# Recognition of the StkP PASTA domain by a minibinder

The target is a PASTA domain of the serine/threonine-protein kinase StkP from Streptococcus pneumoniae.

Target sequence: KVTSVAMPSYIGSSLEFTKNNLIQIVGIKEANIEVVEVTTAPAGSVEGMVVEQSPRAGEKVDLNKTRVKISIYK

Starting binder sequence: MINFTVTKEKYGYFLVYESEEFLIMAELIRRLDGKYRFNISIKLANGEFYDLTDPDELYDIDESDAKEEAVKLANEKGEKGLEAIEAAQ

Predicted starting complex, target first:
Amino acid sequence: KVTSVAMPSYIGSSLEFTKNNLIQIVGIKEANIEVVEVTTAPAGSVEGMVVEQSPRAGEKVDLNKTRVKISIYK
Amino acid sequence: MINFTVTKEKYGYFLVYESEEFLIMAELIRRLDGKYRFNISIKLANGEFYDLTDPDELYDIDESDAKEEAVKLANEKGEKGLEAIEAAQ
């Protein structure tokens, strides 16, 4: 059964955990995951951690179609 | 007792347990302020998953103890999470 699920929150998680969680737990295809590095982040952000994600936490995700964007603070 | 496969990350530990019944994925990771954050999710065989992470819970852990504490947290929260999921079903 592969339909839609709610997007988890990855803010503050490592990139490695985020990618593995998206692929293995949520079921997003790796080809649909884009990782970008950003140099500007909210105060208190931890270097190397996820600071932004698309879809937002709680938004519906189509496991076959949705493109996920994970922003890592450098 | 859950026997996690533990992998060292730059600032912490990544932990995985996989069986036919469920998959548990966890991470203990050190923040810039020196405190640790713990992430944990459980996926059931039917494809349902549960994010059990408390984003506001931070831990004061000596870095030399971090691996042991990660395994301890993963076992405690993993077992409690499985119990809660089972009870809700």
């Amino acid at each position: 059964k592969v339909t839609s699920v709610a997007m988890p929150s990855y803010i503050g998680s490592s990139l490695e955990f985020t990618k593995n969680n998206l692929i293995q737990i949520v079921g997003i295809k790796e080809a649909n995951i884009e990782v970008v590095e950003v140099t500007t982040a909210p105060a208190g952000s931890v270097e190397g951690m996820v600071v932004e994600q698309s879809p937002r936490a709680g938004e519906k995700v189509d496991l076959n179609k949705t493109r996920v964007k994970i922003s890592i603070y450098k | 007792m859950i026997n996690f496969t533990v992998t060292k990350e730059k600032y912490g530990y990544f932990l995985v347990y996989e069986s036919e019944e469920f998959l548990i994925m966890a991470e203990l990771i050190r923040r810039l302020d020196g405190k640790y954050r713990f992430n944990i999710s459980i996926k059931l065989a039917n494809g349902e998953f549960y994010d059990l992470t408390d984003p506001d819970e931070l831990y004061d852990i000596d870095e030399s103890d971090a691996k042991e504490e990660a395994v301890k947290l993963a076992n405690e929260k993993g077992e409690k999470g499985l119990e809660a999921i089972e009870a809700a079903q």

All structures and effects on binding described here are computed, and none has been tested by experiment.

## The binder's fourth and fifth strands

Phe49Tyr produces weaker predicted binding than the starting design. On the binder's fifth strand, Phe49 rests against target Val5, Pro8, Ile25 and Val26. Tyrosine gives up Pro8 and hydrogen-bonds to the backbone of target Ala6. Fitting its hydroxyl into this nonpolar patch may cost more than the bond repays.

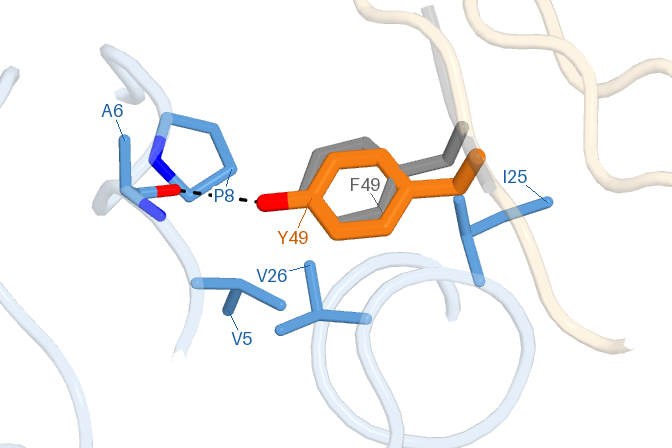
Phe49Tyr beside target Val5, Ala6, Pro8, Ile25 and Val26, with the old side chain gray, the new one orange and target residues blue. Here and below, any dashes link polar atoms that lie close in one sampled model; only those that persist from model to model count as bonds in the text.

The Phe49Ser variant keeps the computed binding strength of the parent sequence, the best design so far. Serine reaches only target Ile25, which suggests that the ring's wider contacts contribute little overall. Phe49 stays.

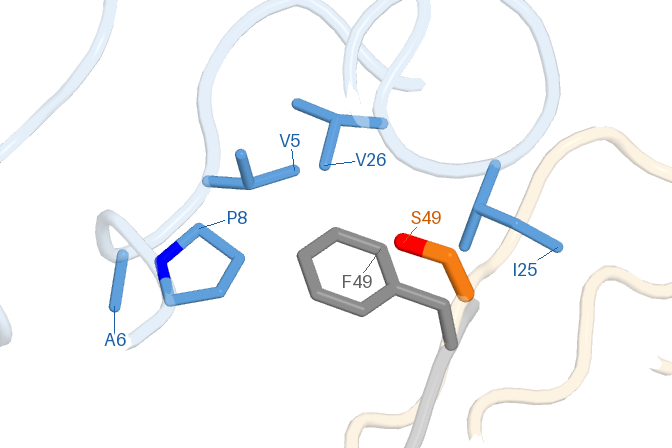
Phe49Ser with target Val5, Pro8, Ile25 and Val26.

In the calculations, Arg37Gln/Ser41Ala/Tyr50Phe is predicted to weaken binding and is set aside. On the fourth strand, Gln37 preserves the hydrogen bond to the backbone of target Ile11, while Ala41 trades a bond to target Asn21 for contact with Ile25. Position 50 makes no lasting contact with either side chain. Binder Met25 also loses target Phe17 and Gln24, but no single substitution can be blamed.

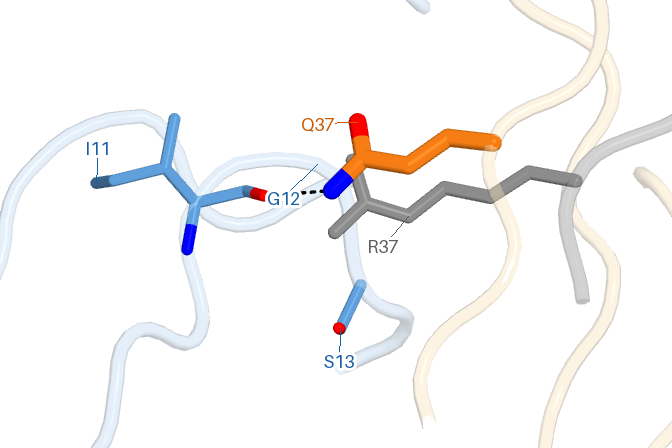
Arg37Gln with target Ile11, Gly12 and Ser13.

## The third strand and the target helix

For modeled binding, Tyr11Phe/Met25Leu is detrimental and is not retained. Met25, on the third strand, spans target Phe17, Asn20, Asn21, Gln24 and Ile25, whereas the shorter leucine misses Phe17 and Gln24. Phe11 gives a binder loop a new contact with target Val46. The two effects cannot be separated here.

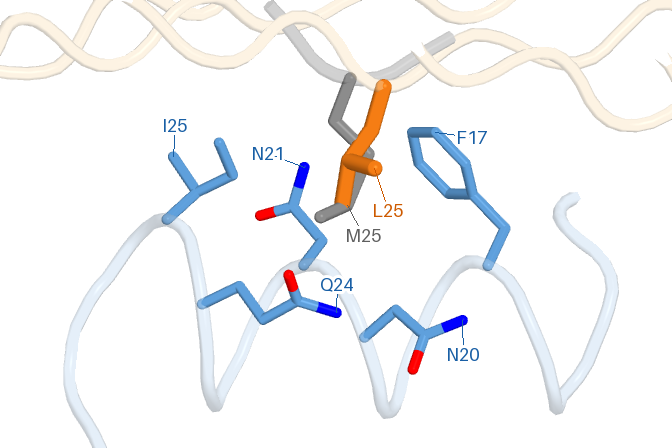
Met25Leu with target Phe17, Asn20, Asn21, Gln24 and Ile25.

What Glu27Ser produces is weaker predicted binding. The binder's glutamate hydrogen-bonds to target Ser14 and lies against both Ser14 and Phe17. Serine keeps only Phe17 and is probably too short to supply the bond, so Glu27 remains.

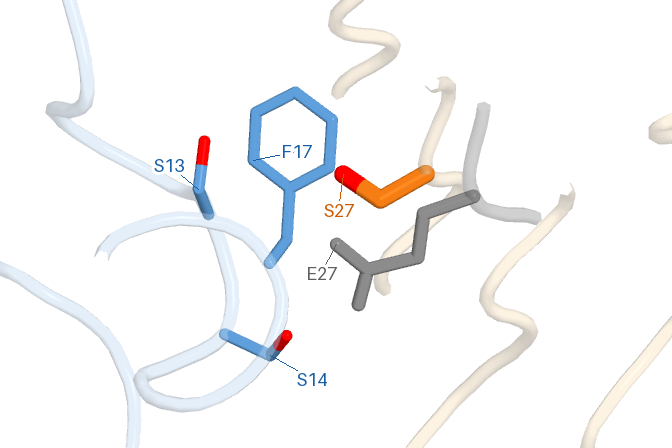
Glu27Ser with target Ser13, Ser14 and Phe17.

## The binder's loops and second strand

The modeled interaction of the Glu9Arg/Phe14Tyr/Leu32Ser variant gains strength over the parent sequence. In a binder loop, Glu9 places a negative charge near target Glu16, and arginine replaces that repulsion with a salt bridge. On the second strand, Tyr14 keeps the ring's contacts with target Phe17 and Asn20, adding contact with Glu16 and a hydrogen bond to Asn20. In another loop, Leu32 only grazes target Ser45 and Val46, whereas Ser32 hydrogen-bonds to the backbone of Gly44 and Ser45 and pairs its own main chain with Gly44. Any of the three could help, and all are carried forward.

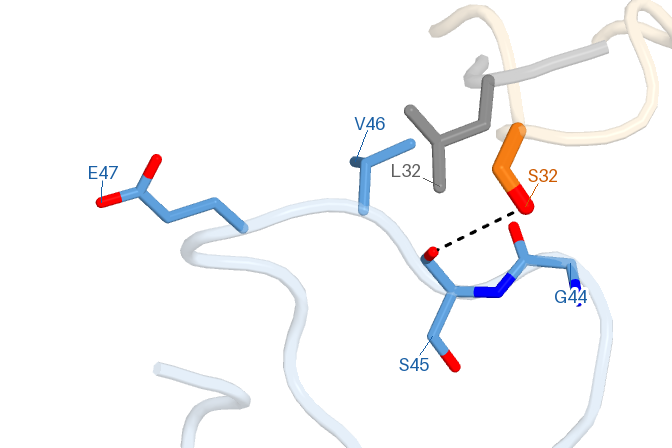
Leu32Ser with target Gly44, Ser45, Val46 and Glu47.

Tyr11Phe/Asp62Pro/Val71Ile is predicted to leave binding essentially unchanged and is not adopted. Either ring at binder position 11 meets target Val46, so the hydroxyl appears dispensable. Positions 62 and 71 have no sustained contact with the target.

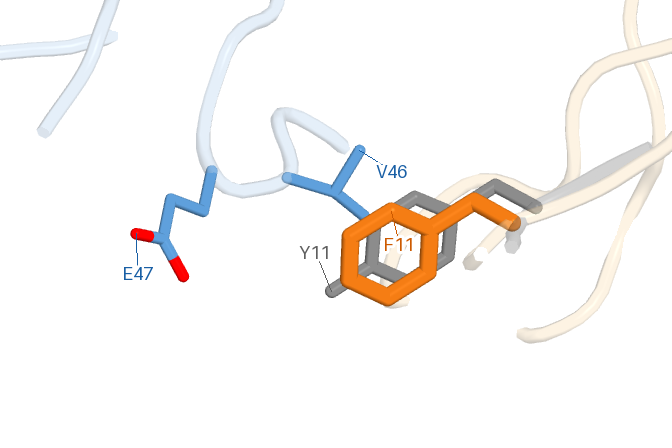
Tyr11Phe with target Val46 and Glu47.

For predicted affinity, Tyr14Lys/Lys43Pro/Asp51Asn is detrimental, and the parent sequence stands. Lys14 forms a salt bridge with target Glu16 but surrenders the ring's packing and its bond to Asn20. Pro43 still touches target Ile25 but lacks lysine's hydrogen bonds to the backbone of Gln24 and Ile25, and proline generally suits strands poorly. Position 51 remains marginal to the interface. The losses at 14 and 43 are both plausible causes.

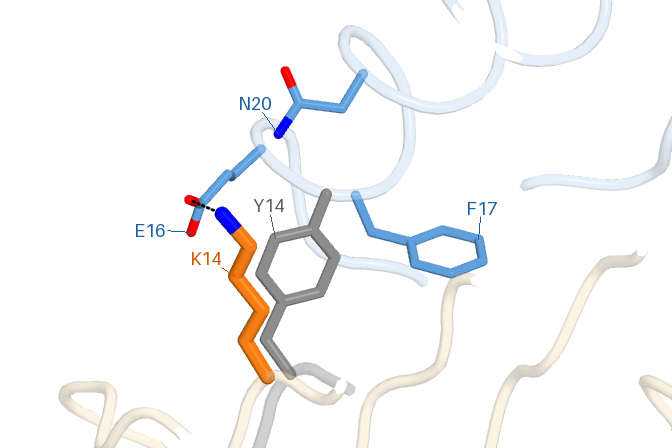
Tyr14Lys with target Glu16, Phe17 and Asn20.

Tyr14Leu/Ala26Val yields about the same computed binding and is not kept. Leu14 maintains contact with target Glu16 and Phe17 while losing Asn20, and either residue at 26 merely brushes Phe17. Nonpolar bulk at binder position 14 may therefore matter more than the hydrogen bond.

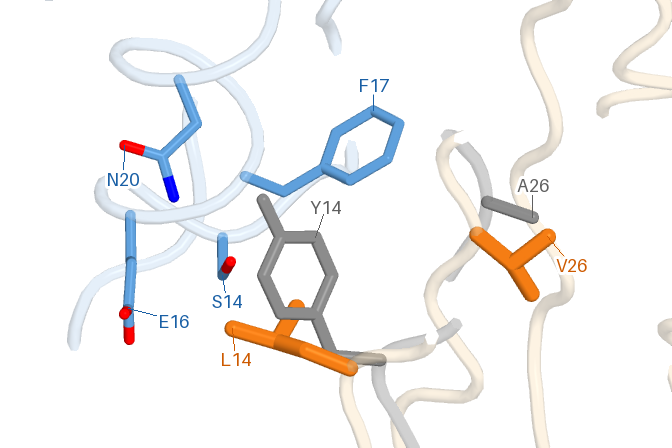
Tyr14Leu/Ala26Val with target Ser14, Glu16, Phe17 and Asn20.

## The fourth strand opposite target Asn21

The Ser41Ala variant gains predicted binding strength and becomes the parent sequence. Alanine gives up the hydrogen bond to target Asn21 and only skims Asn21 and Ile25, so its own contacts do not explain the gain. A partly buried hydroxyl may cost more in lost hydration than its bond returns. Elsewhere, binder Lys10 gains a salt bridge with target Glu47, and binder Ile29 reaches target Met49. The earlier setback involving Ala41 presumably reflects its companion substitutions or the different parent.

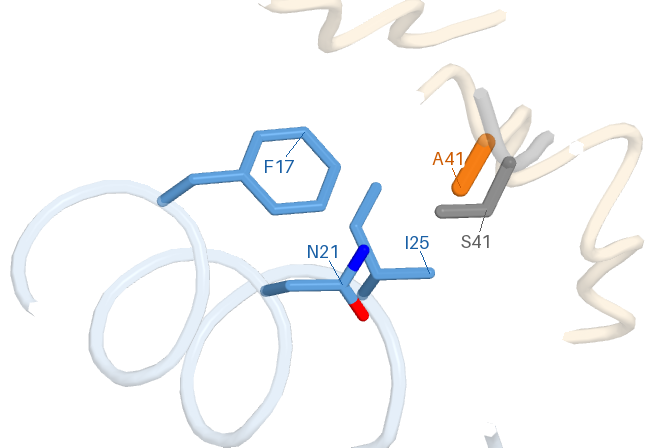
Ser41Ala with target Phe17, Asn21 and Ile25.

In the models, Ser32Gln/Asn39Phe/Ala41Tyr leaves binding about where it is, and the parent is retained. Tyr41 reaches target Pro8, Phe17, Asn21 and Ile25 and bonds to the backbone of Ser9. Phe39 exchanges a hydrogen bond to target Ser13 for broader packing. Gln32 keeps the main-chain pairing with target Gly44 but loses serine's other hydrogen bonds. Added packing and lost polar contacts may cancel.

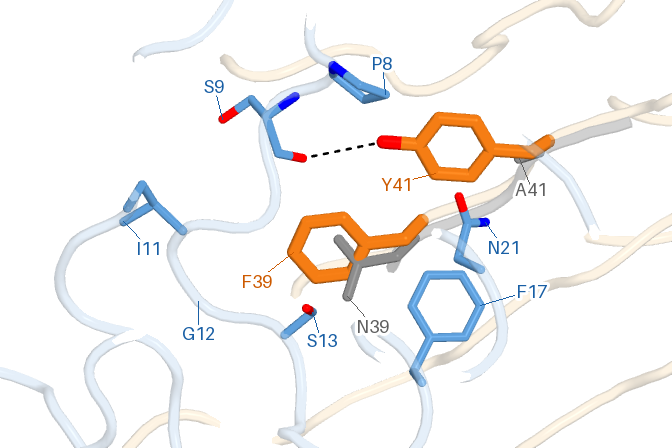
Asn39Phe/Ala41Tyr with target Pro8, Ser9, Gly12, Ser13, Phe17 and Asn21.

## The target surface around Ser14, Gly44 and Met49

For computed binding, Ile29Leu/Ser64Lys/Gly78Ala is slightly beneficial, and all three substitutions are kept. On the third strand, Leu29 retains isoleucine's contacts with target Ser14 and Met49 and adds Ser13. Positions 64 and 78 lie in the binder's helix without persistent target contacts. The small gain could come from a closer fit at 29 or from alanine steadying the helix.

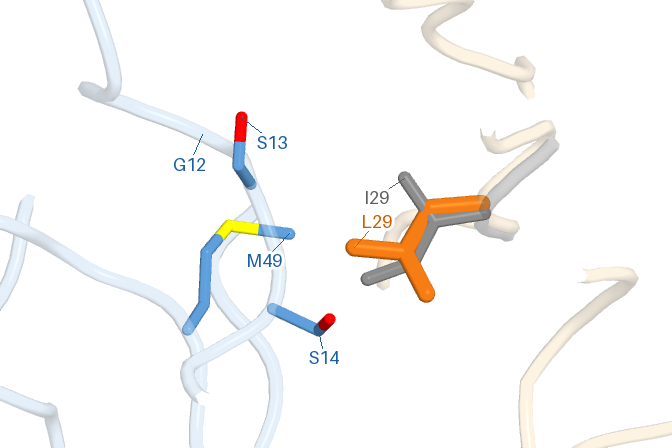
Ile29Leu with target Gly12, Ser13, Ser14 and Met49.

Ser32Gly/Tyr59Pro/Glu86Asp produces weaker modeled binding and is dropped. Gly32 preserves the main-chain pairing with target Gly44 but loses serine's additional bond and packing there. Binder Leu29 also parts from target Ser14 and Met49. A more flexible loop may be responsible, although positions 59 and 86, which do not engage the target consistently, could act through the fold.

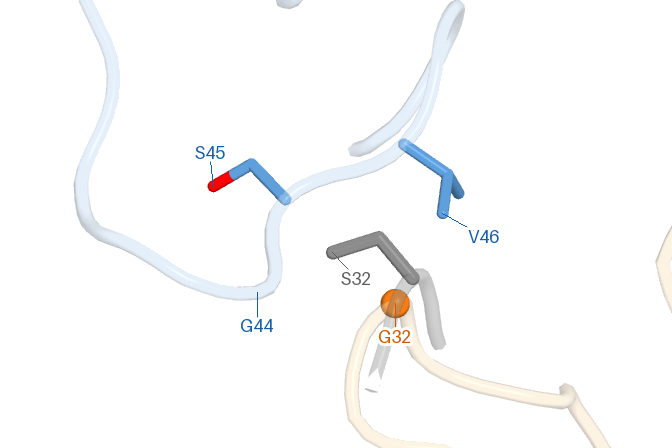
Ser32Gly with target Gly44, Ser45 and Val46.

The Leu29His variant loses a great deal of predicted strength against the parent sequence. Histidine abandons target Ser13, Ser14 and Met49 and touches Val46 instead. Its flat, polar ring apparently cannot fill a site that accepts both leucine and isoleucine. Leu29 stays.

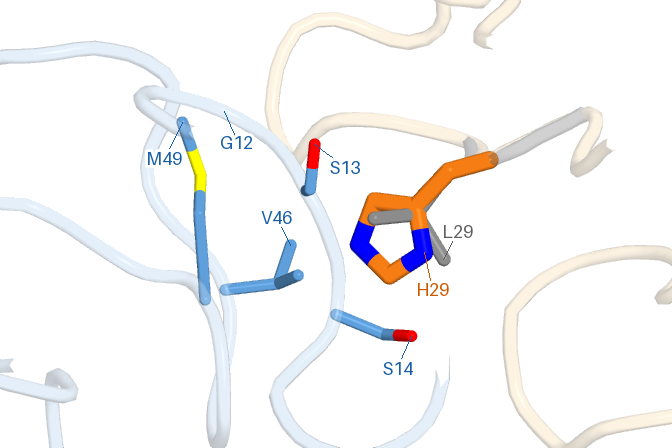
Leu29His with target Ser13, Ser14, Val46 and Met49.

## The target helix around Ile25

Met25Leu/Lys43Arg is predicted to strengthen binding and is adopted. In this parent, Met25 contacts target Asn20, Gln24 and Ile25, and leucine exchanges Gln24 for the nonpolar Phe17. Arg43 still lies against target Ile25 and bonds to its backbone, whereas lysine bonds to that of Gln24. Binder Ala41 also settles against Ile25. Since Leu25 also occurs in an earlier variant with weaker predicted binding, the gain may depend on arginine or on the intervening substitutions.

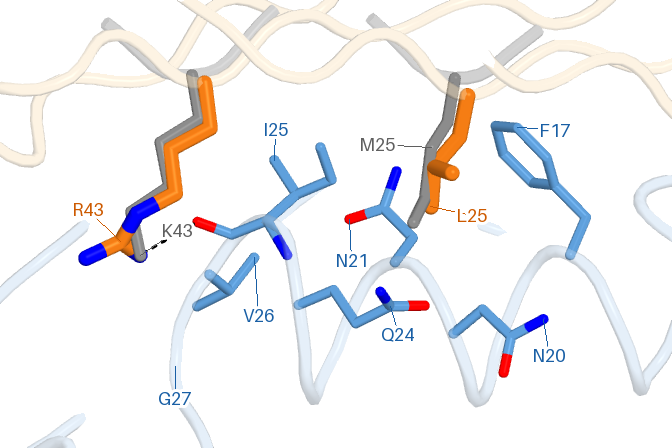
Met25Leu/Lys43Arg with target Phe17, Asn20, Gln24 and Ile25.

## What the target asks of a binder

The Met25Leu/Lys43Arg variant is the best design overall, with far better predicted binding than the start. Its full set of substitutions is Glu9Arg/Phe14Tyr/Met25Leu/Ile29Leu/Leu32Ser/Ser41Ala/Lys43Arg/Ser64Lys/Gly78Ala.

Final binder sequence: MINFTVTKRKYGYYLVYESEEFLILAELLRRSDGKYRFNIAIRLANGEFYDLTDPDELYDIDEKDAKEEAVKLANEKAEKGLEAIEAAQ

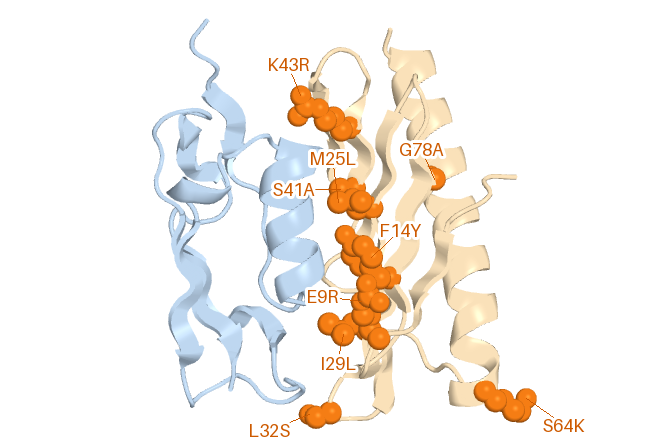
The final complex, with the target pale blue, the binder pale orange and side chains that differ from the start as orange spheres.

The predictions favor a binder sheet that covers target Phe17 and Ile25 with largely nonpolar side chains, flanked by polar contacts. Single substitutions give the clearest preferences: a branched aliphatic residue at binder position 29 against target Ser14 and Met49, glutamate at 27 to bond with Ser14, and alanine over serine at 41. Position 49 accepts either phenylalanine or serine.

Combined substitutions suggest, less certainly, arginine at binder position 9 opposite target Glu16, tyrosine or leucine at 14 against Phe17, and serine at 32 beside the Gly44 backbone. They also support pairing binder Leu25 and Arg43 around target Ile25.

The predictions argue most strongly against histidine at binder position 29, and also against serine at 27 and tyrosine at 49. Lysine at 14, glycine at 32 and proline at 43 are suspect, although each appears only alongside other substitutions.